Scientist: The target is a YdgH/BhsA/McbA-like domain-containing protein, with the sequence: MKNMMMKSLTIAGIFFVSAGAMAAQEISKDEAKNYTEVGTVSTSGTFTDPKDAKDEISKLADEKGGKYYVITSARVEGKVQGTATVYK

The starting minibinder is: SELLMKELFKALQDFVKVAEEEADAEEKALVAKFEKAVKWVEESGSETDLKLTAEWVLKKMEKRRGKSKRIRKAYNKLKRRLRALQ

Backbone model:
Amino acid sequence: MKNMMMKSLTIAGIFFVSAGAMAAQEISKDEAKNYTEVGTVSTSGTFTDPKDAKDEISKLADEKGGKYYVITSARVEGKVQGTATVYK
Amino acid sequence: SELLMKELFKALQDFVKVAEEEADAEEKALVAKFEKAVKWVEESGSETDLKLTAEWVLKKMEKRRGKSKRIRKAYNKLKRRLRALQ
Repeated sequence: MKNMMMKSLTIAGIFFVSAGAMAAQEISKDEAKNYTEVGTVSTSGTFTDPKDAKDEISKLADEKGGKYYVITSARVEGKVQGTATVYK
Repeated sequence: SELLMKELFKALQDFVKVAEEEADAEEKALVAKFEKAVKWVEESGSETDLKLTAEWVLKKMEKRRGKSKRIRKAYNKLKRRLRALQ
């Protein structure tokens, strides 16, 4: 129940019309077919966990004018970094 | 697939539980981070988040995988489930 409710709230929450710093959201490769690729982004540093790295990628995608991204590679060697294709 | 993702998430949860139960003083902060990450993955439902988190946990515990039979078994199971999705 809670996981289903949280997933539903997460989906609703990704509408990001709320105040604050809005960031691009992750989508699947299949979903990306509905959108236009605008480029790629990569983390500029390394992070201690996957969430922080994903937050950086979301921010970079937003700065590139994207609304969505697909993670295309990630490296984990005690620290996390990654690359994503960005879509609008 | 959904079944493989559910199996991977279960294996991740099980490993983190065993790691928490056997954590020494040095490991407590690391295991707390694992627990937060499992919660984050559960809430997001993202296959990418699950796979990256599993990879991260396996890497952080790689040198400790022989700590006990329980840790080694749970580690190996988690690794197998992750490979099934790659």

All structures and binding outcomes here are computed predictions, so experiments might show something different.

Does the D49W variant, changed in binder helix 3, retain less affinity than the starting design?

Colleague: Binder Asp49 has no reliable contacts, because the starting design cannot be placed confidently on the target. Predicted affinity stays about the same. Trp49 lies against target Pro50, Ala53, Lys54, Ile57 and Ile71, but covering this largely nonpolar patch seems insufficient here. The start remains the working design.

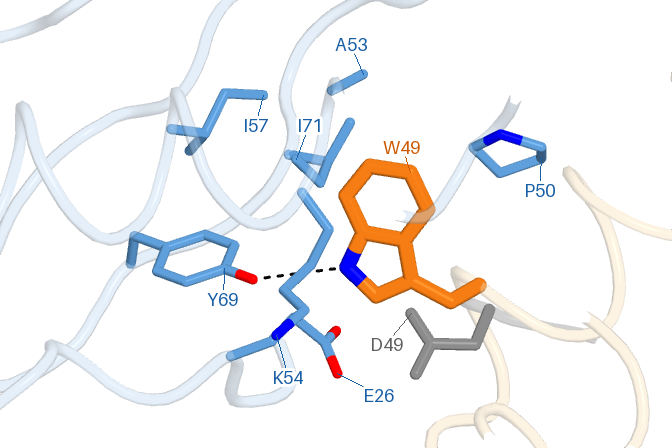
D49W, with the old side chain gray, the new one orange, and target residues including Pro50, Lys54 and Ile71 blue. Each close-up shows one of several predicted models, with close polar atoms joined by dashes; the text counts only contacts that most of the models share.

Scientist: Are W40P in helix 2 and T53M in helix 3 together predicted to strengthen or weaken binding?

Colleague: Neither original residue has a dependable partner. The pair is predicted to weaken binding, and the placement stays uncertain. Proline may disrupt the helix, though its effect cannot be separated from methionine's.

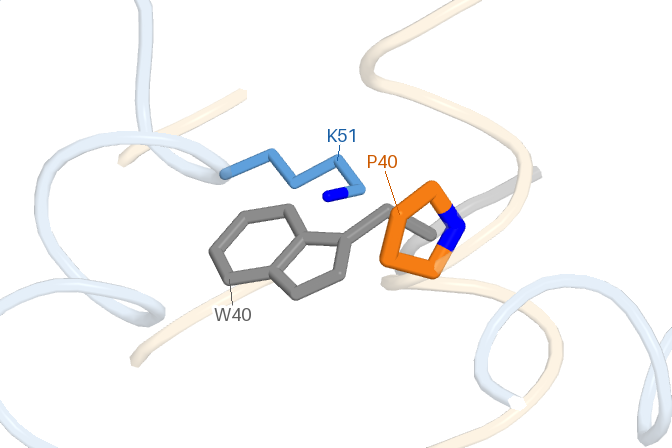
W40P and target Lys51, with the old binder laid onto the new pose.

Scientist: If W40D were made alone, would you call the result a stronger or weaker binder?

Colleague: Weaker, by prediction, and still without a clear pose. Both replacements of binder Trp40 remove a large aromatic surface, which may be something this position needs.

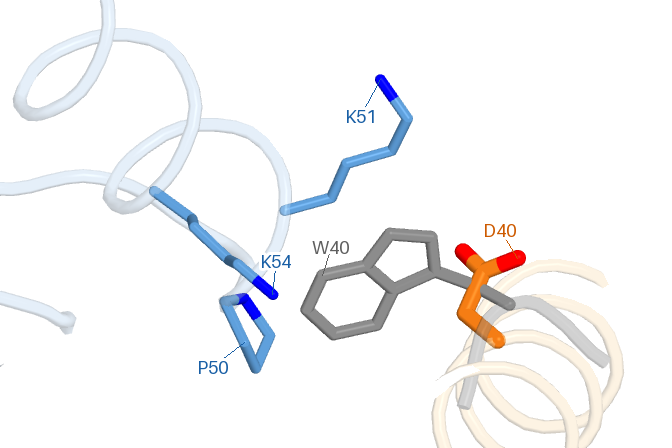
W40D with target Pro50, Lys51 and Lys54.

Scientist: Tell me whether G45Q, in a binder loop, leaves binding better or worse.

Colleague: Gly45 has no assignable contacts, and predicted binding looks about equal. The longer polar side chain does not settle how the proteins meet.

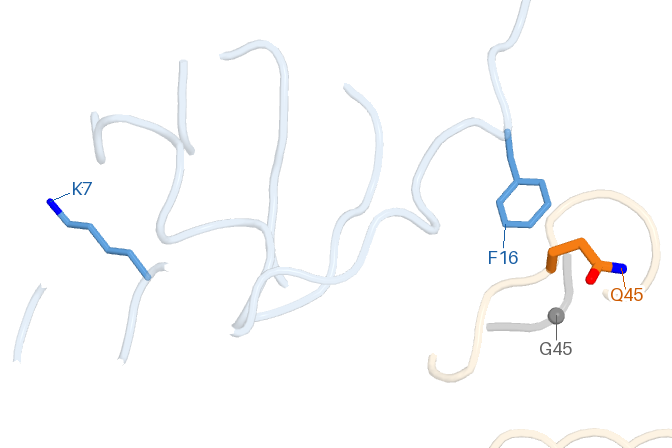
G45Q with target Lys7 and Phe16.

Scientist: Does the K60N variant, in helix 3, retain less affinity than the working design?

Colleague: Binder Lys60's partners are also unknown. The variant is expected to retain about the same affinity, and its placement is too uncertain to explain why.

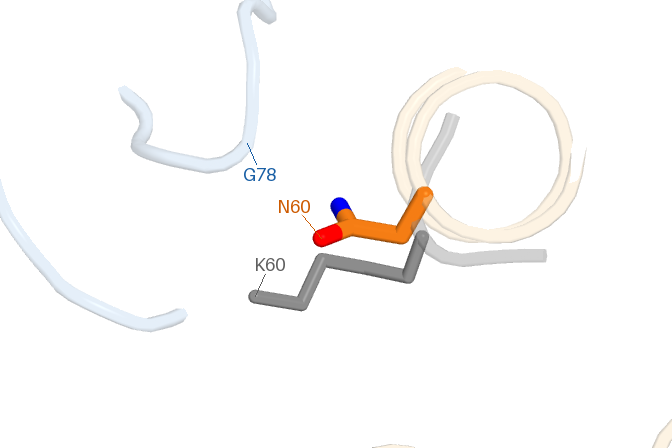
K60N with target Gly78.

Scientist: Is T53K, at that unplaced helix 3 threonine, predicted to strengthen or weaken binding?

Colleague: It is predicted to weaken it. A long, charged side chain may suit this position poorly, although there are no trustworthy contacts to confirm that.

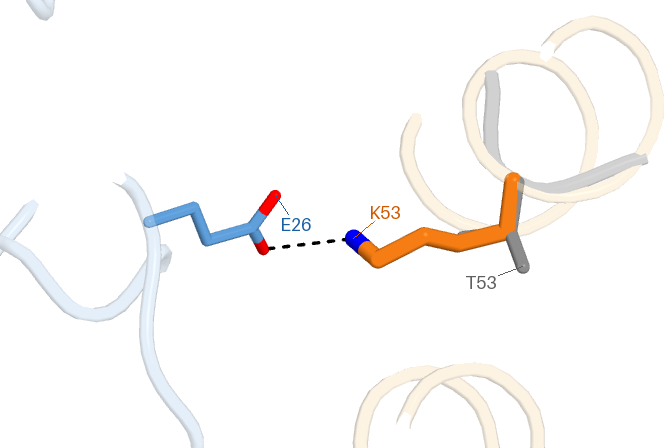
T53K and target Glu26, with the old binder laid onto the new pose.

Scientist: With E43I in helix 2 and D49Y in helix 3, would you call the binder stronger or weaker?

Colleague: Neither acid has established contacts. The modelled binder is weaker, again with no settled pose, so I cannot blame either substitution individually. The working design is still the start.

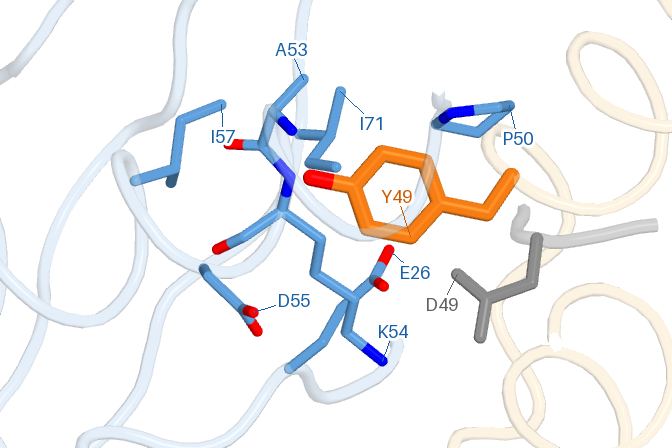
D49Y with target residues including Pro50, Lys54 and Ile71.

Scientist: Tell me whether A37Q, in helix 2, leaves binding better or worse.

Colleague: Binder Ala37 has no defined partner. Predicted binding is better, and the complex now has a credible pose. Gln37 rests against the target's Asp49 and Pro50 and hydrogen-bonds to its Lys51 backbone. That bond, which alanine's methyl cannot make, probably helps orient the binder. A37Q enters the working design.

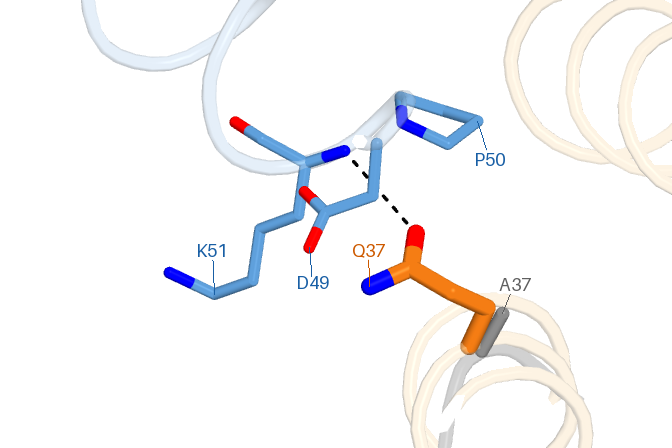
A37Q with target Asp49, Pro50 and Lys51.

Scientist: Does a variant with Q37L and D49E retain less affinity than that?

Colleague: Gln37 makes the contacts just described, while binder Asp49 touches and forms a salt bridge with target Lys54, close to the like-charged target Glu26. Yes, predicted affinity drops, and the pose becomes uncertain. Leucine's inability to make the side-chain hydrogen bond is a plausible cause, but the longer acid could contribute.

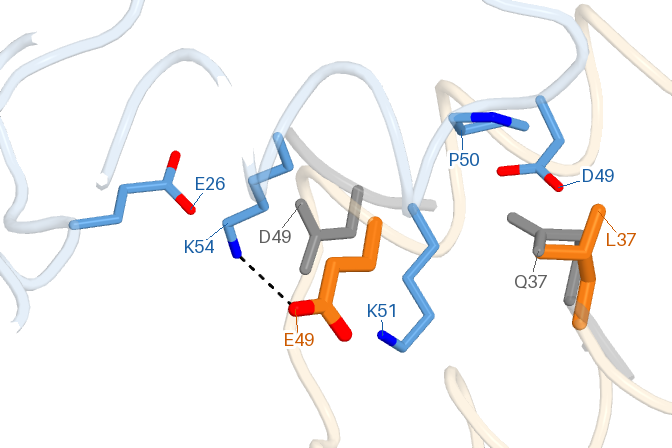
Q37L and D49E with target Glu26, Asp49, Pro50, Lys51 and Lys54.

Scientist: Is E55L predicted to strengthen or weaken binding?

Colleague: Glu55, in binder helix 3, leans on target Val76. Predicted binding stays about the same. Leucine meets the same valine, suggesting that glutamate's carbon stem already does this job. Glu55 stays.

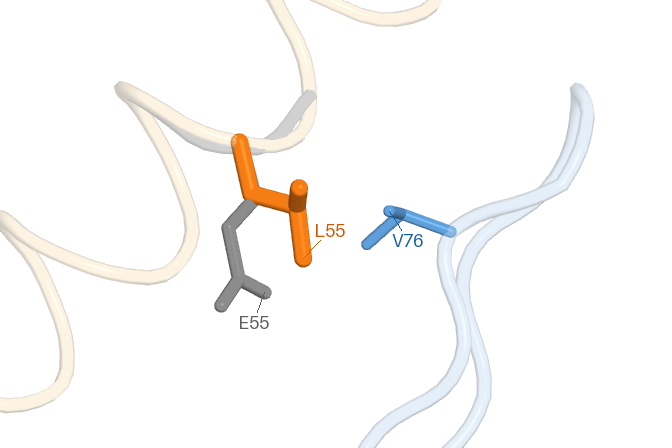
E55L and target Val76, with the old binder laid onto the new pose.

Scientist: Would L52M make a stronger or weaker binder?

Colleague: Leu52, in binder helix 3, sits among target Pro50, Ala74, Val76 and Val80. The prediction is comparable to before. The pose shifts and Met52 keeps only Pro50, while binder Gln37 gains a hydrogen bond to target Asp49 and binder Trp56 reaches target Val80. Gains may offset losses, and Leu52 is retained.

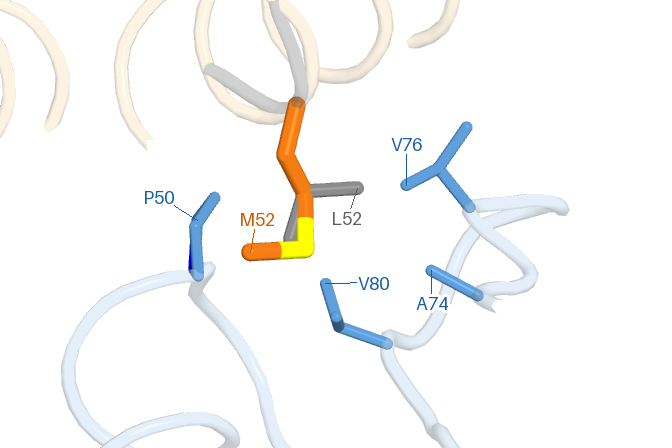
L52M and target Pro50, Ala74, Val76 and Val80, with the old binder laid onto the new pose.

Scientist: Tell me whether D49A leaves binding better or worse than the working design.

Colleague: Binder Asp49 still pairs with target Lys54, near target Glu26. Predicted binding is far worse, with no reliable pose. Alanine presumably gives up both the salt bridge and the packing while being too small to offer anything in exchange.

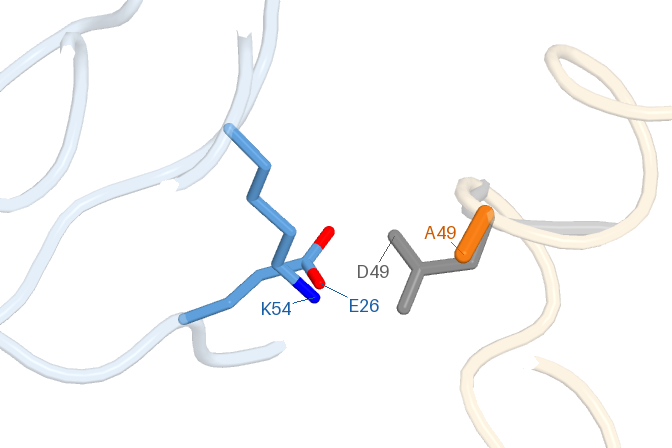
D49A and target Glu26 and Lys54, with the variant laid onto the earlier design's pose.

Scientist: Does D49W, replacing that same salt-bridging aspartate with Gln37 now present, retain less affinity?

Colleague: No, it is predicted to hold far more, and it joins the working design. Trp49 covers target Pro50, Ala53, Lys54 and Ile71. The binder shifts, and its Leu52 loses target Pro50, Val76 and Val80. Burying the broad ring and removing an acid near target Glu26 probably outweigh the losses. This substitution makes little difference in the starting design, so its benefit appears to depend on Gln37.

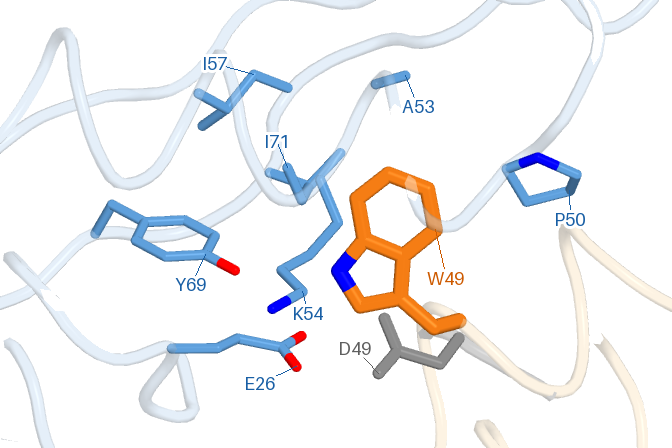
D49W and target residues including Pro50, Ala53, Lys54 and Ile71, with the old binder laid onto the new pose.

Scientist: Is T48S predicted to strengthen or weaken binding?

Colleague: Thr48, in binder helix 3, hydrogen-bonds to target Glu26 and touches target Ile71. The substitution is predicted to weaken binding. Serine keeps both interactions, so the contacts don't explain it; threonine's extra methyl may give a snugger fit.

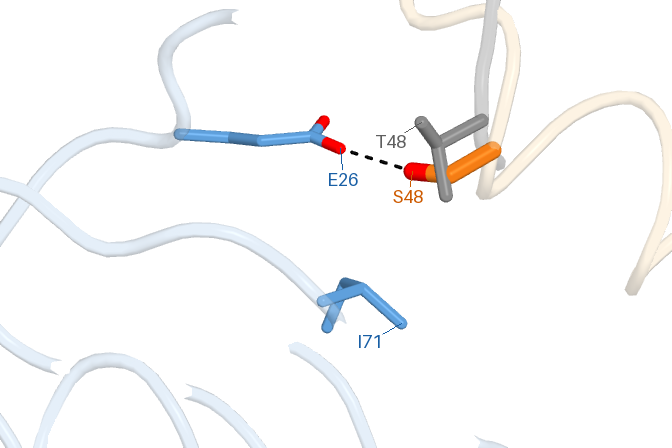
T48S with target Glu26 and Ile71.

Scientist: If K33R and T53V were made together, would you call the binder stronger or weaker?

Colleague: Binder Lys33, in helix 2, only grazes target Thr48 and Asp49, and binder Thr53 just brushes target Pro50. The prediction is stronger, and both substitutions are carried forward. Arg33 forms a salt bridge with target Asp49, and Val53 settles against the Pro50 ring. Binder Leu52 regains target Val76, while Gln37 loses its packing with target Asp49 and Trp49 with target Ala53. Charge pairing and swapping a hydroxyl for a methyl could each help, but neither is isolated.

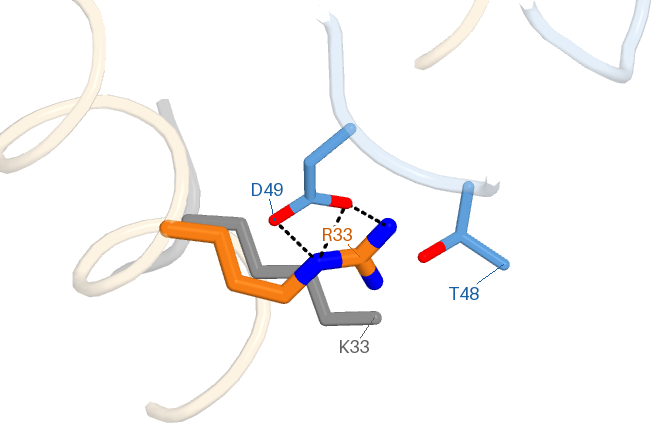
K33R with target Thr48 and Asp49.

Scientist: Tell me whether L8A leaves binding better or worse.

Colleague: Leu8, in binder helix 1, has no persistent contact with the target. Computed binding looks about equal. The pose moves, but alanine makes no lasting contact either, which probably explains the indifference. Leu8 stays.

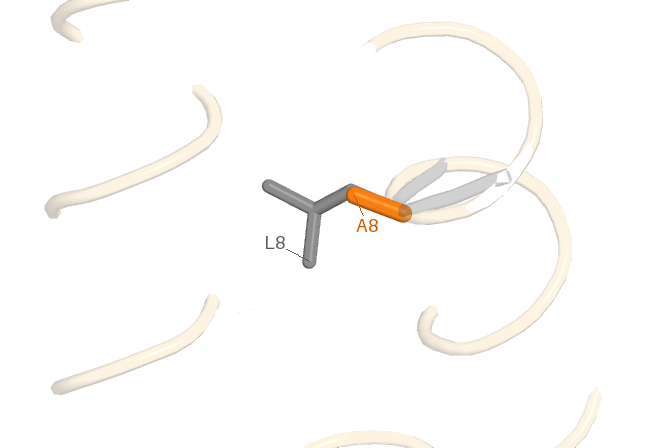
L8A, with the old binder laid onto the new pose and no target residue near enough to draw.

Scientist: Does L52M retain less affinity when made in the current working design?

Colleague: Binder Leu52 now touches target Ala74 and Val76. Yes, the variant is predicted to retain less. Methionine keeps both partners as the pose shifts, while binder Trp49 picks up target Ala53 and binder Trp56 target Thr48. Those contacts don't account for the decline, though branched leucine may fit this arrangement better than flexible methionine.

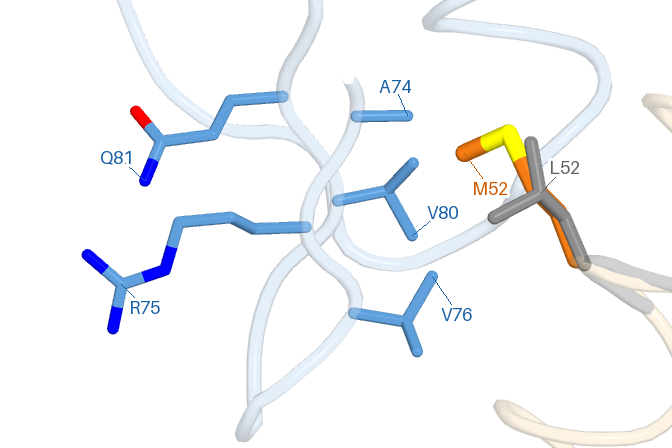
L52M with target residues including Ala74, Val76 and Val80.

Scientist: Is K69P predicted to strengthen or weaken binding?

Colleague: Lys69, in binder helix 4, does not consistently touch the target. Predicted binding stays about the same, probably because proline also lies outside the interface. It is not adopted.

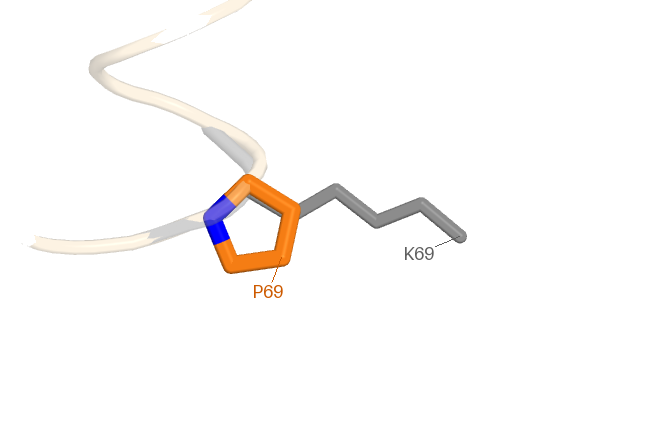
K69P, with no target residue near enough to draw.

Scientist: Which design is best overall?

Colleague: The one carrying K33R, A37Q, D49W and T53V. It has a confidently modelled interface and is predicted to bind far better than the start.

Its sequence is: SELLMKELFKALQDFVKVAEEEADAEEKALVARFEKQVKWVEESGSETWLKLVAEWVLKKMEKRRGKSKRIRKAYNKLKRRLRALQ

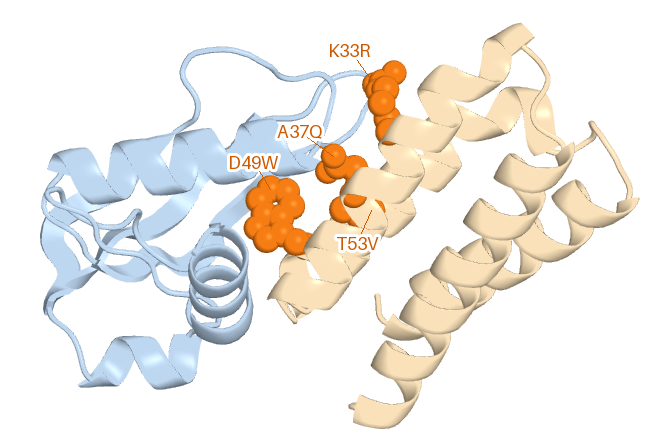
The final complex, with the target pale blue, the binder pale orange, and side chains that differ from the start as orange spheres.

Scientist: What does this target want from a binder?

Colleague: The predictions favor surrounding target Pro50 with aromatic and nonpolar side chains from helices 2 and 3: Trp40, Trp49, Val53 and Trp56. Trp40 also covers target Lys51 and Lys54, and Trp49 reaches target Lys54 and Ile71. Alongside, binder Thr48 meets target Ile71, and binder Leu52 fits against target Ala74 and Val76.

They also favor polar anchors around that patch. Binder Gln37 and Trp56 hydrogen-bond to the backbones of target Lys51 and Thr48 respectively, and binder Ser46 to target Glu26. Binder Arg33 pairs with target Asp49, and binder Lys59 with target Glu77.

On the binder, they disfavor alanine at 49, aspartate at 40, lysine at 53, serine at 48 and, in the final interface, methionine at 52. The largest predicted gain comes from tryptophan at 49 once glutamine is at 37, so a bulky contact is worth retesting after an anchor is in place.